# Side-chain changes in a nanobody directed at ribosomal protein bL21

A lone glutamate stands out on one face of bL21, a protein of the bacterial large ribosomal subunit. It is the only acidic residue in a site otherwise made of nonpolar and polar strand residues, several lysines and glycine-containing loops. This site was the target of a nanobody that was altered in rounds, each starting from the best design so far, the incumbent. All structures and binding outcomes described here were computed, and none was measured.

Target sequence: MYAIIETGGKQIKVEEGQSIFVEKVDAADGENVTFDKVLVVGGGETKVGAPYVDGASVTAKVEKQGRQKKINVFKYKPKKNYKRKQGHRQPYTKLTVESIKA

Starting nanobody sequence: QVQLQESGGGLVQPGGSLRLSCAASGFTSHVLRLYWVRQAPGEGREWVSVILPQLDEIYYADSVKGRFTIARDNVKNTLYLLMDSLKSDDTAVYYCAATLYDYRTDKSEFHWGQGTQVTVSS

Residues are numbered sequentially along each chain, not by an antibody scheme. In the starting model, the binder's CDR1 reached from target Glu6 and Gln11 to Ala50 and Pro51. CDR2 covered target Ile4, Val40 and Val48, while CDR3 met target Gly8, Gly9 and Pro51.

## Round 1: T99S

Binder Thr99, in CDR3, had no steady contact with the target. Carrying T99S, the binder was predicted to attach far more firmly, and the variant became the incumbent.

Ser99 only grazed target Glu6, but binder Arg33 gained a salt bridge to that glutamate while giving up its packing on target Pro51. Binder Tyr35 gained packing and a hydrogen bond at the backbone of target Gly49. Removing a methyl group may have let these side chains settle.

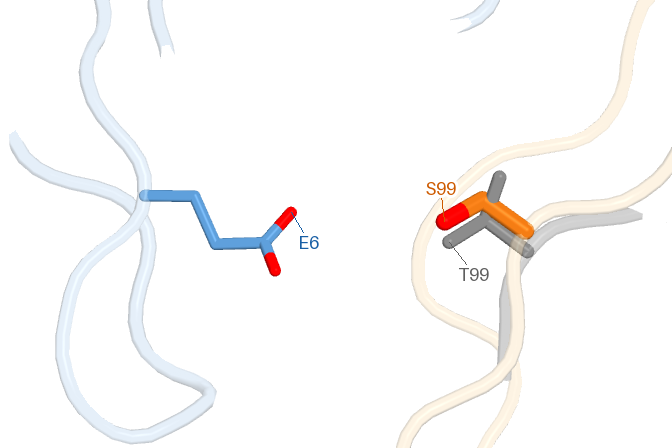
T99S is shown beside target Glu6, with the old side chain gray, the new one orange and the target's residues blue. Dashes in these pictures mark polar contacts in a single prediction; the text follows the consensus of the predictions, so the two can differ.

## Round 2: L55E/S108K

Binder Leu55, in CDR2, lay against target Ile4 and Gln11, and Ser108, in CDR3, now hydrogen-bonded to target Tyr52. Should L55E/S108K be adopted, the model indicated, the target would be held far more weakly.

No reliable pose emerged, and the incumbent stayed. Either new charge could have been costly to bury.

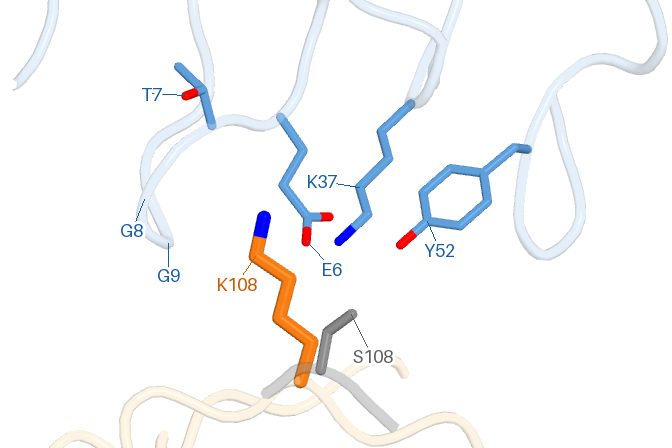
S108K is laid onto the earlier design's pose, near target Glu6, Lys37 and Tyr52.

## Round 3: L55D/F110W

Aspartate replaced binder Leu55 over target Ile4 and Gln11, and tryptophan replaced CDR3 Phe110, which rested on target Ala50 and Pro51. Against the target, this variant was predicted to perform far worse than the incumbent.

It could not be placed with confidence and was dropped. An acid at position 55 was again suspect, although the larger ring may have contributed.

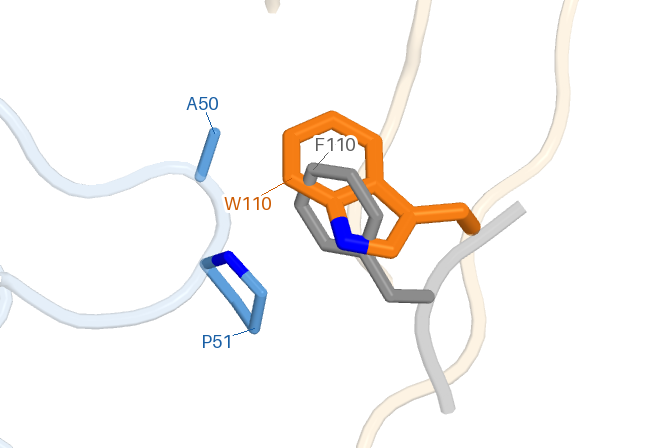
F110W is shown with target Ala50 and Pro51.

## Round 4: L55N

Binder Leu55 alone was changed, offering target Ile4 and Gln11 a neutral amide of similar size. With L55N, the binder's modelled hold on the target loosened greatly.

The pose was again uncertain, and leucine was kept. Since no charge had been added, the loss of nonpolar surface against target Ile4 was the likely cause.

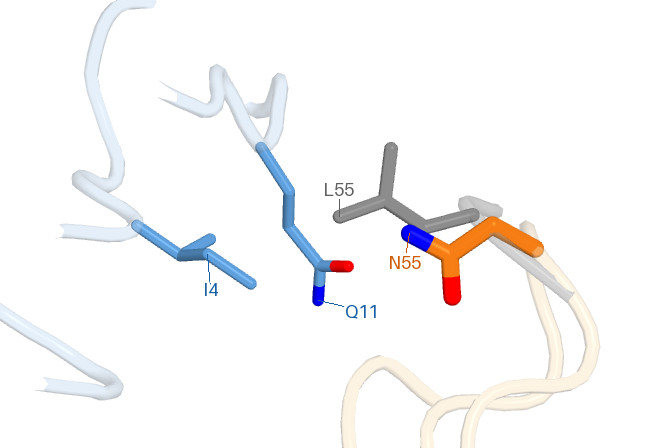
L55N is shown with target Ile4 and Gln11.

## Round 5: V50W/S108Y

Binder Val50, in CDR2, touched target Val48, while binder Ser108 bonded to target Tyr52. Carrying V50W/S108Y, the binder was expected to attach far less firmly.

The variant gave no dependable pose and was set aside. Large rings in place of small side chains may have crowded the interface, though neither was tested alone.

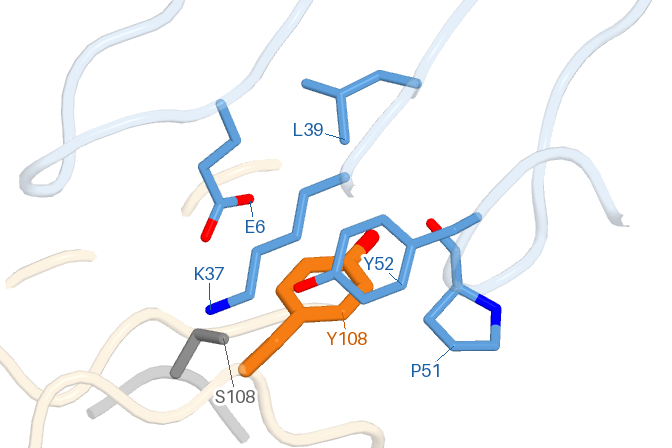
S108Y is laid onto the earlier design's pose, near target Glu6, Lys37, Leu39, Pro51 and Tyr52.

## Round 6: R33K/S108T

Binder Arg33, in CDR1, paired with target Glu6, lay on Leu39 and bonded to the Pro51 backbone. Binder Ser108 still met target Tyr52. Were R33K/S108T adopted, the target would be held more weakly, according to the prediction, so the incumbent stood.

Lys33 bonded to the backbone of target Gly49 and Pro51 but made no salt bridge, and binder Tyr35 lost target Gly49. Thr108 hydrogen-bonded to target Glu6. Lysine apparently could not span the partners reached by arginine's broader guanidinium group, although the threonine's share remained unknown.

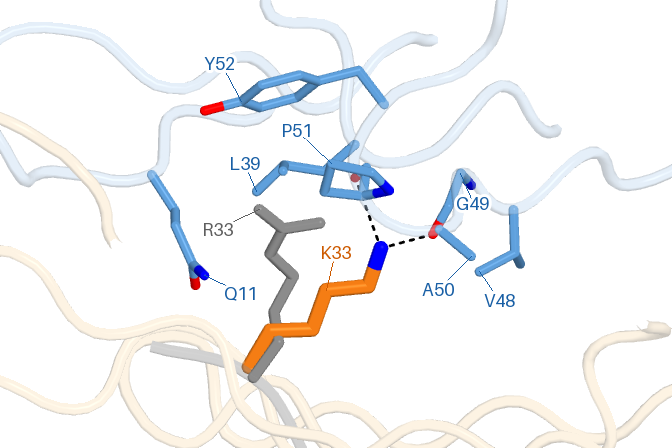
R33K is shown with target Gln11, Leu39, Gly49 and Pro51.

## Round 7: H30L/D106G

Neither binder His30, in CDR1, nor Asp106, in CDR3, touched the target steadily. The H30L/D106G variant performed better than the incumbent in predicted binding, and both changes were carried forward.

Leu30 brushed target Gly9, and Gly106 made no lasting contact. Binder Leu32 and Arg33 gained contacts with target Gln11, while binder Tyr103 lost a hydrogen bond to the target's Gly9 backbone. The benefit was probably indirect, through loop shape, and could not be assigned to either change.

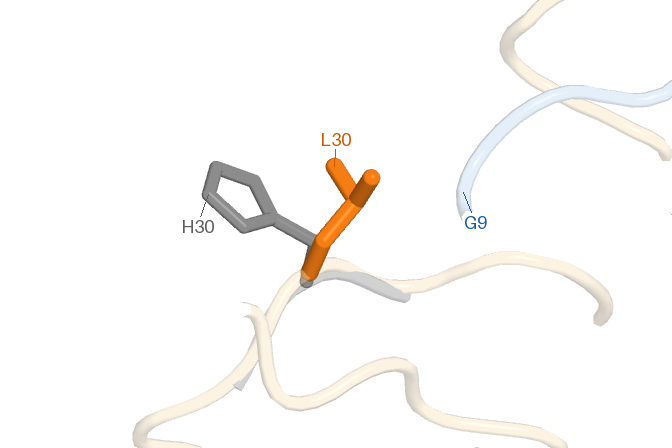
H30L is shown with target Gly9.

## Round 8: Y101N

The ring of binder Tyr101, in CDR3, covered target Gly8 and Gly9. With Y101N, the computed hold on the target loosened, and tyrosine was retained.

Asn101 scarcely reached target Gly9, and binder Gln54 lost its hydrogen bonds to the target backbone. Glycines leave the main chain exposed, which probably suited a flat ring better than a short amide.

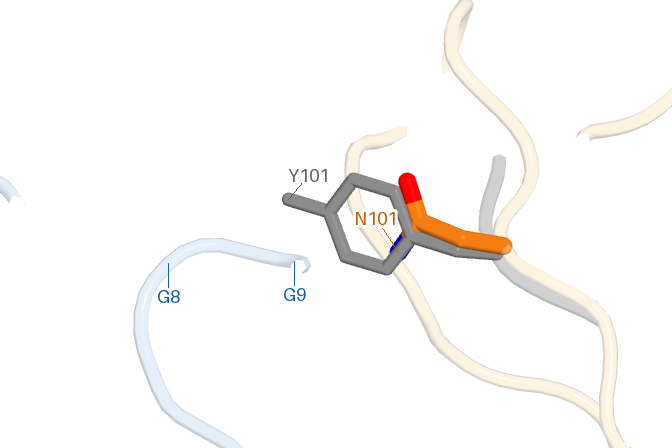
Y101N is shown with target Gly8 and Gly9.

## Round 9: S99Y/F110M

Binder Ser99 lightly touched target Glu6, and binder Phe110 sat on target Ala50 and Pro51. Carrying S99Y/F110M, the binder was predicted to attach far less firmly, and the pair was dropped.

Met110 kept the ring's partners. Tyr99 bonded to target Glu6 and Tyr52 and pressed on Pro51, but binder Arg33 lost its salt bridge. The tyrosine's new contacts may have displaced a more valuable one.

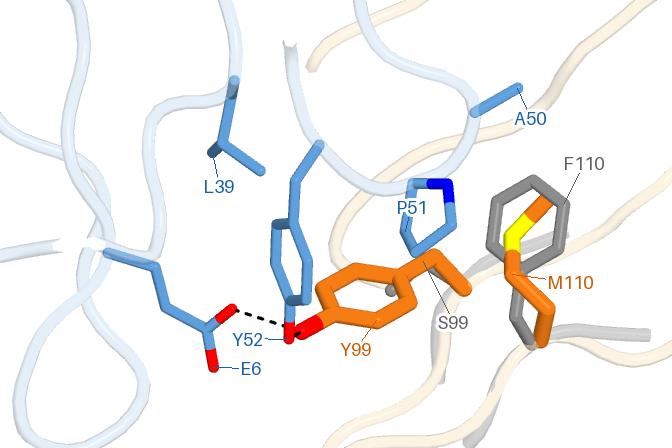
S99Y/F110M is shown with target Glu6, Leu39, Ala50, Pro51 and Tyr52.

## Round 10: R33H

Binder Arg33 at this stage engaged target Glu6, Gln11, Leu39 and the Pro51 backbone. Should R33H be adopted, the target was expected to be held far more weakly, so arginine stayed.

His33 retained only the packing against target Leu39. Shorter and mostly uncharged, histidine presumably could supply neither the salt bridge nor the reach for the hydrogen bonds.

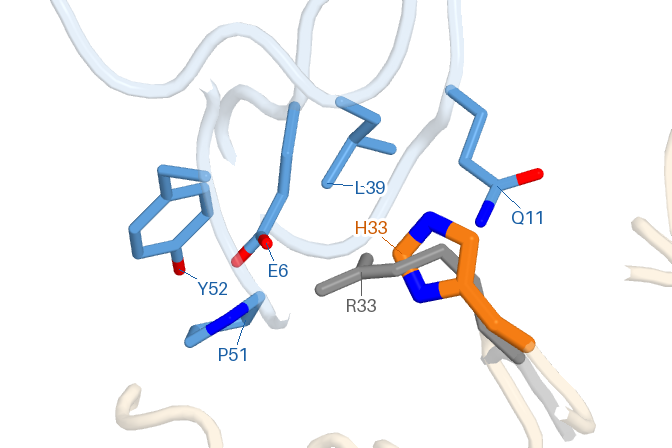
R33H is shown with target Glu6, Gln11, Leu39, Pro51 and Tyr52.

## Round 11: Q54N/F110M

Binder Gln54, in CDR2, hydrogen-bonded to target Gly9 and Gln11, and binder Phe110 covered target Ala50 and Pro51. Against the target, the modelled Q54N/F110M variant performed far worse than the incumbent and was discarded.

Met110 preserved the packing, whereas Asn54 merely skimmed target Gln11. An amide one methylene shorter probably fell out of hydrogen-bonding range.

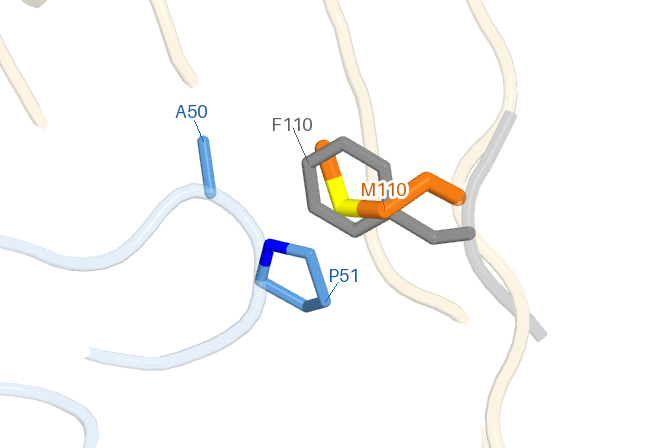
F110M is shown with target Ala50 and Pro51.

## Round 12: Y35N/Y59M

Binder Tyr35, in CDR1, bonded to the backbone of target Gly49 and lay on Gly49 and Ala50. Binder Tyr59, in CDR2, covered target Ile4 and Val40. With Y35N/Y59M, the predicted hold loosened sharply, and both tyrosines were kept.

Asn35 had no steady contact, Met59 retained only target Val40, and the salt bridge from binder Arg33 disappeared. Lost coverage at either position could have been responsible.

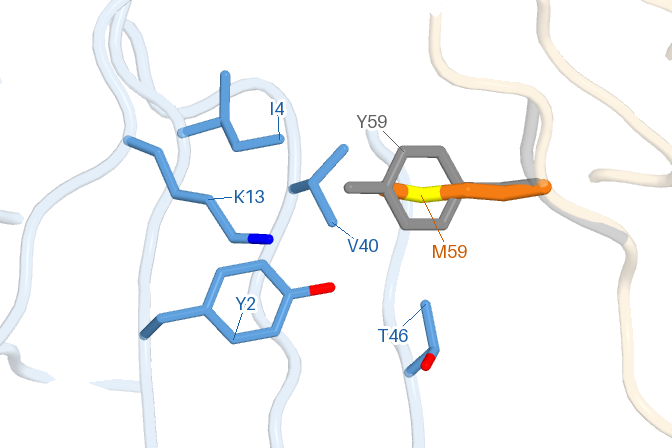
Y59M is shown with target Tyr2, Ile4, Lys13, Val40 and Thr46.

## Round 13: L32F

Binder Leu32, in CDR1, leaned on target Glu6 and Gln11 and bonded to the latter through its own backbone. Carrying L32F, the binder was computed to attach far less firmly, so leucine remained.

Phe32 kept those contacts and added target Gly9, but neighbouring binder Arg33 lost both its salt bridge and its contacts with target Gln11. The bulkier ring seems to have disturbed the arginine.

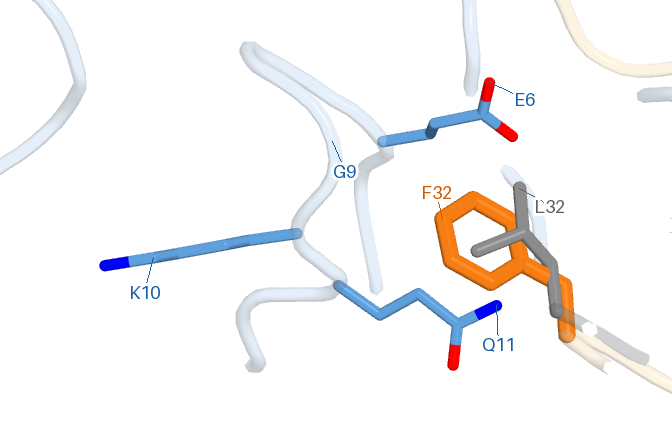
L32F is shown with target Glu6, Gly9, Lys10 and Gln11.

## Round 14: L30D/P53L

Binder Leu30 grazed target Gly9, and binder Pro53, in CDR2, had no stable contact. Were L30D/P53L adopted, the model indicated, the target would be held more tightly. This variant became the incumbent.

Asp30 made no steady contact, and Leu53 just reached target Gln11. Binder Gln54 gained packing and a main-chain hydrogen bond with that glutamine, while the side chains of binder Leu32 and Arg33 withdrew from it. Removing proline may have freed the CDR2 backbone, but the two changes were not separated.

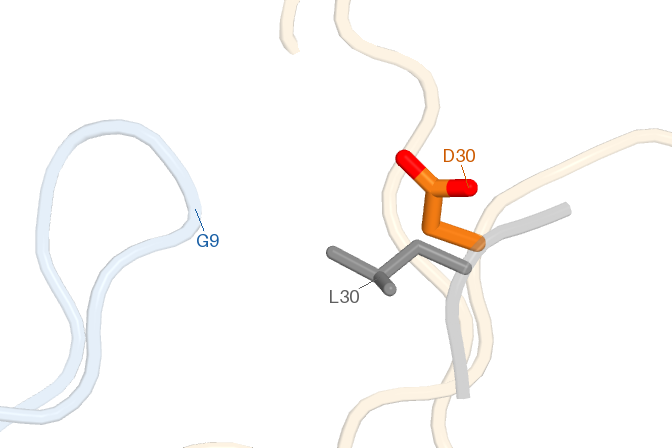
L30D is shown with target Gly9.

## Round 15: G106D/F110M

Binder Gly106, which had no steady partner, reverted to aspartate, and methionine replaced binder Phe110 over target Ala50 and Pro51. Against the target, G106D/F110M was predicted to perform on par with the incumbent, which stayed.

Asp106 bonded to the backbone of target Gly8, and Met110 maintained the packing. Gains may have been offset by losses, including the bond from binder Tyr59 to target Tyr2.

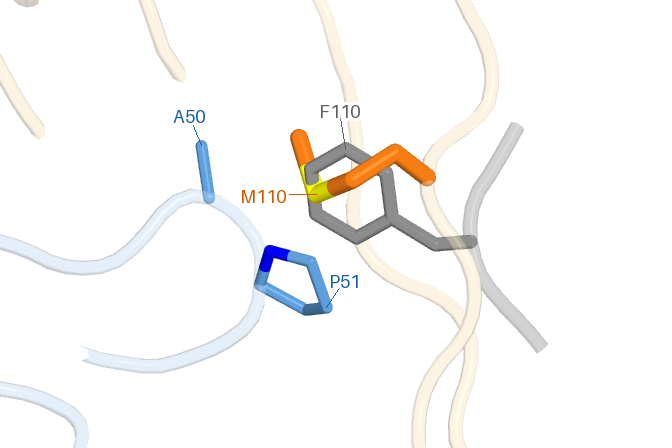
F110M is shown beside target Ala50 and Pro51.

## Round 16: R33K/Y101A

Binder Arg33 linked target Glu6, Leu39 and Pro51, while binder Tyr101 lay across target Gly8 and Gly9. With R33K/Y101A, the modelled hold loosened greatly, and neither change was kept.

No trustworthy pose was obtained. In light of rounds 6 and 8, two separate supports had plausibly been weakened together.

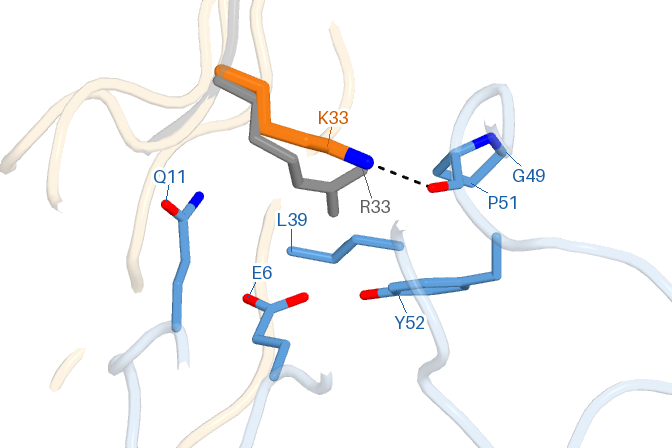
R33K is shown with target Glu6, Gln11, Leu39 and Pro51.

## Round 17: F110M

Binder Phe110, on target Ala50 and Pro51, was now changed alone. Carrying F110M, the binder was expected to attach about as firmly as before, and the incumbent remained.

Met110 covered the same residues, suggesting that nonpolar bulk sufficed without a ring. Although the background had since changed, this pointed to S99Y and Q54N as the harmful changes in rounds 9 and 11.

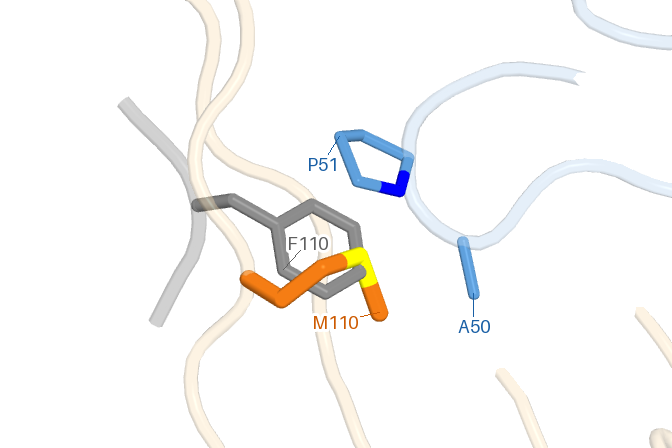
F110M is shown next to target Ala50 and Pro51.

## Round 18: Y101P

Proline replaced binder Tyr101 above target Gly8 and Gly9. Should Y101P be adopted, the target was predicted to be held far more weakly, and the change was dropped.

Pro101 made no steady contact, and binder Leu32 and Tyr103 each lost an interaction with target Gly9. Besides removing the aromatic surface, proline may have distorted CDR3.

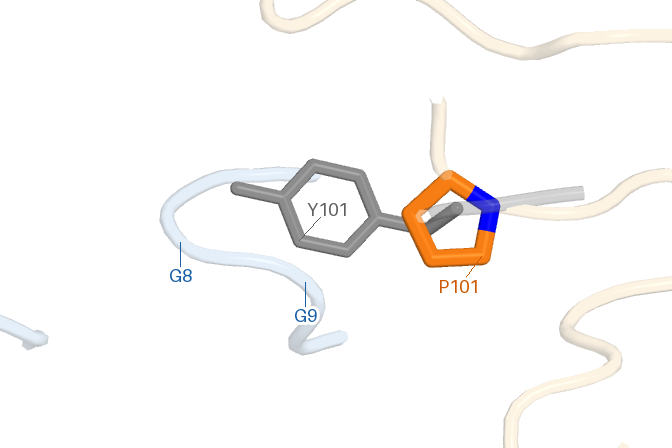
Y101P is shown with target Gly8 and Gly9.

## Round 19: R33L/L55H

Binder Arg33 contacted target Glu6, Leu39 and Pro51, and binder Leu55 contacted target Ile4 and Gln11. Against the target, R33L/L55H performed far worse than the incumbent in the computation and was not kept.

Leu33 retained only target Leu39, while His55 stayed on target Gln11 but left Ile4. The missing salt bridge and the reduced nonpolar packing probably both mattered.

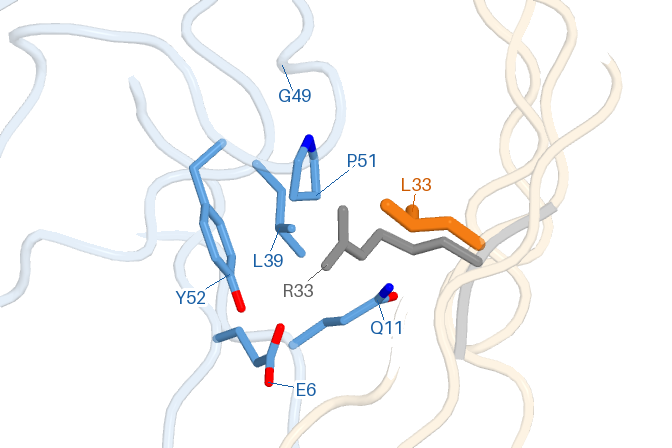
R33L is shown with target Glu6, Gln11, Leu39 and Pro51.

## The final design: H30D/P53L/T99S/D106G

The best design overall was that of round 14, which built on rounds 1 and 7. It was predicted to bind far better than the start, with a confidently modelled interface.

Final nanobody sequence: QVQLQESGGGLVQPGGSLRLSCAASGFTSDVLRLYWVRQAPGEGREWVSVILLQLDEIYYADSVKGRFTIARDNVKNTLYLLMDSLKSDDTAVYYCAASLYDYRTGKSEFHWGQGTQVTVSS

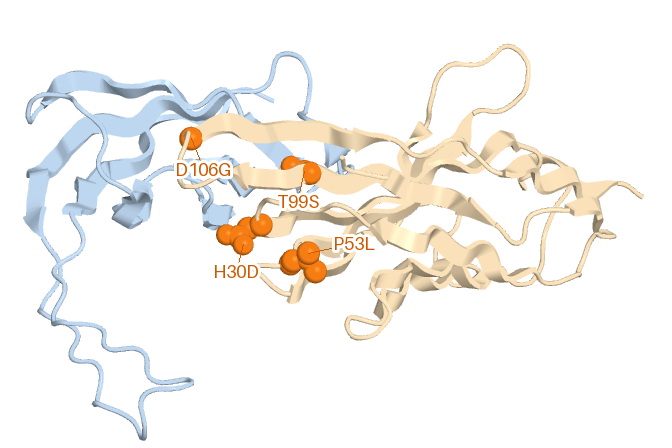
The whole final complex is shown with the target pale blue, the binder pale orange and the side chains that differ from the start as orange spheres.

## What the target wants from a binder

The predictions favored an arginine at binder position 33, long enough to pair with target Glu6 while reaching Leu39 and the Pro51 backbone. Around it they preferred leucine at binder position 32 and a small serine at 99. In CDR2 they favored nonpolar Leu55 against target Ile4 and, probably, the full length of Gln54 for the backbone of target Gly9 and Gln11.

Flat rings appeared to suit the target's glycines, with binder Tyr101 over Gly8 and Gly9 and binder Tyr35 over Gly49. Binder Val50 and Tyr59 covered the target's nonpolar strand residues, though they, like Tyr35, were changed only in pairs. Binder position 110 accepted phenylalanine or methionine. Binder Trp47 on target Val48, and the salt bridge from binder Glu57 to target Lys13, went untested.

The predictions disfavored polar or charged residues at binder position 55, shorter side chains at 33, 54 and 101, and aromatic bulk at 32 or 99, even when it added contacts. They favored preserving the main contacts and adjusting their surroundings, since every improvement came from positions that touched the target little or not at all.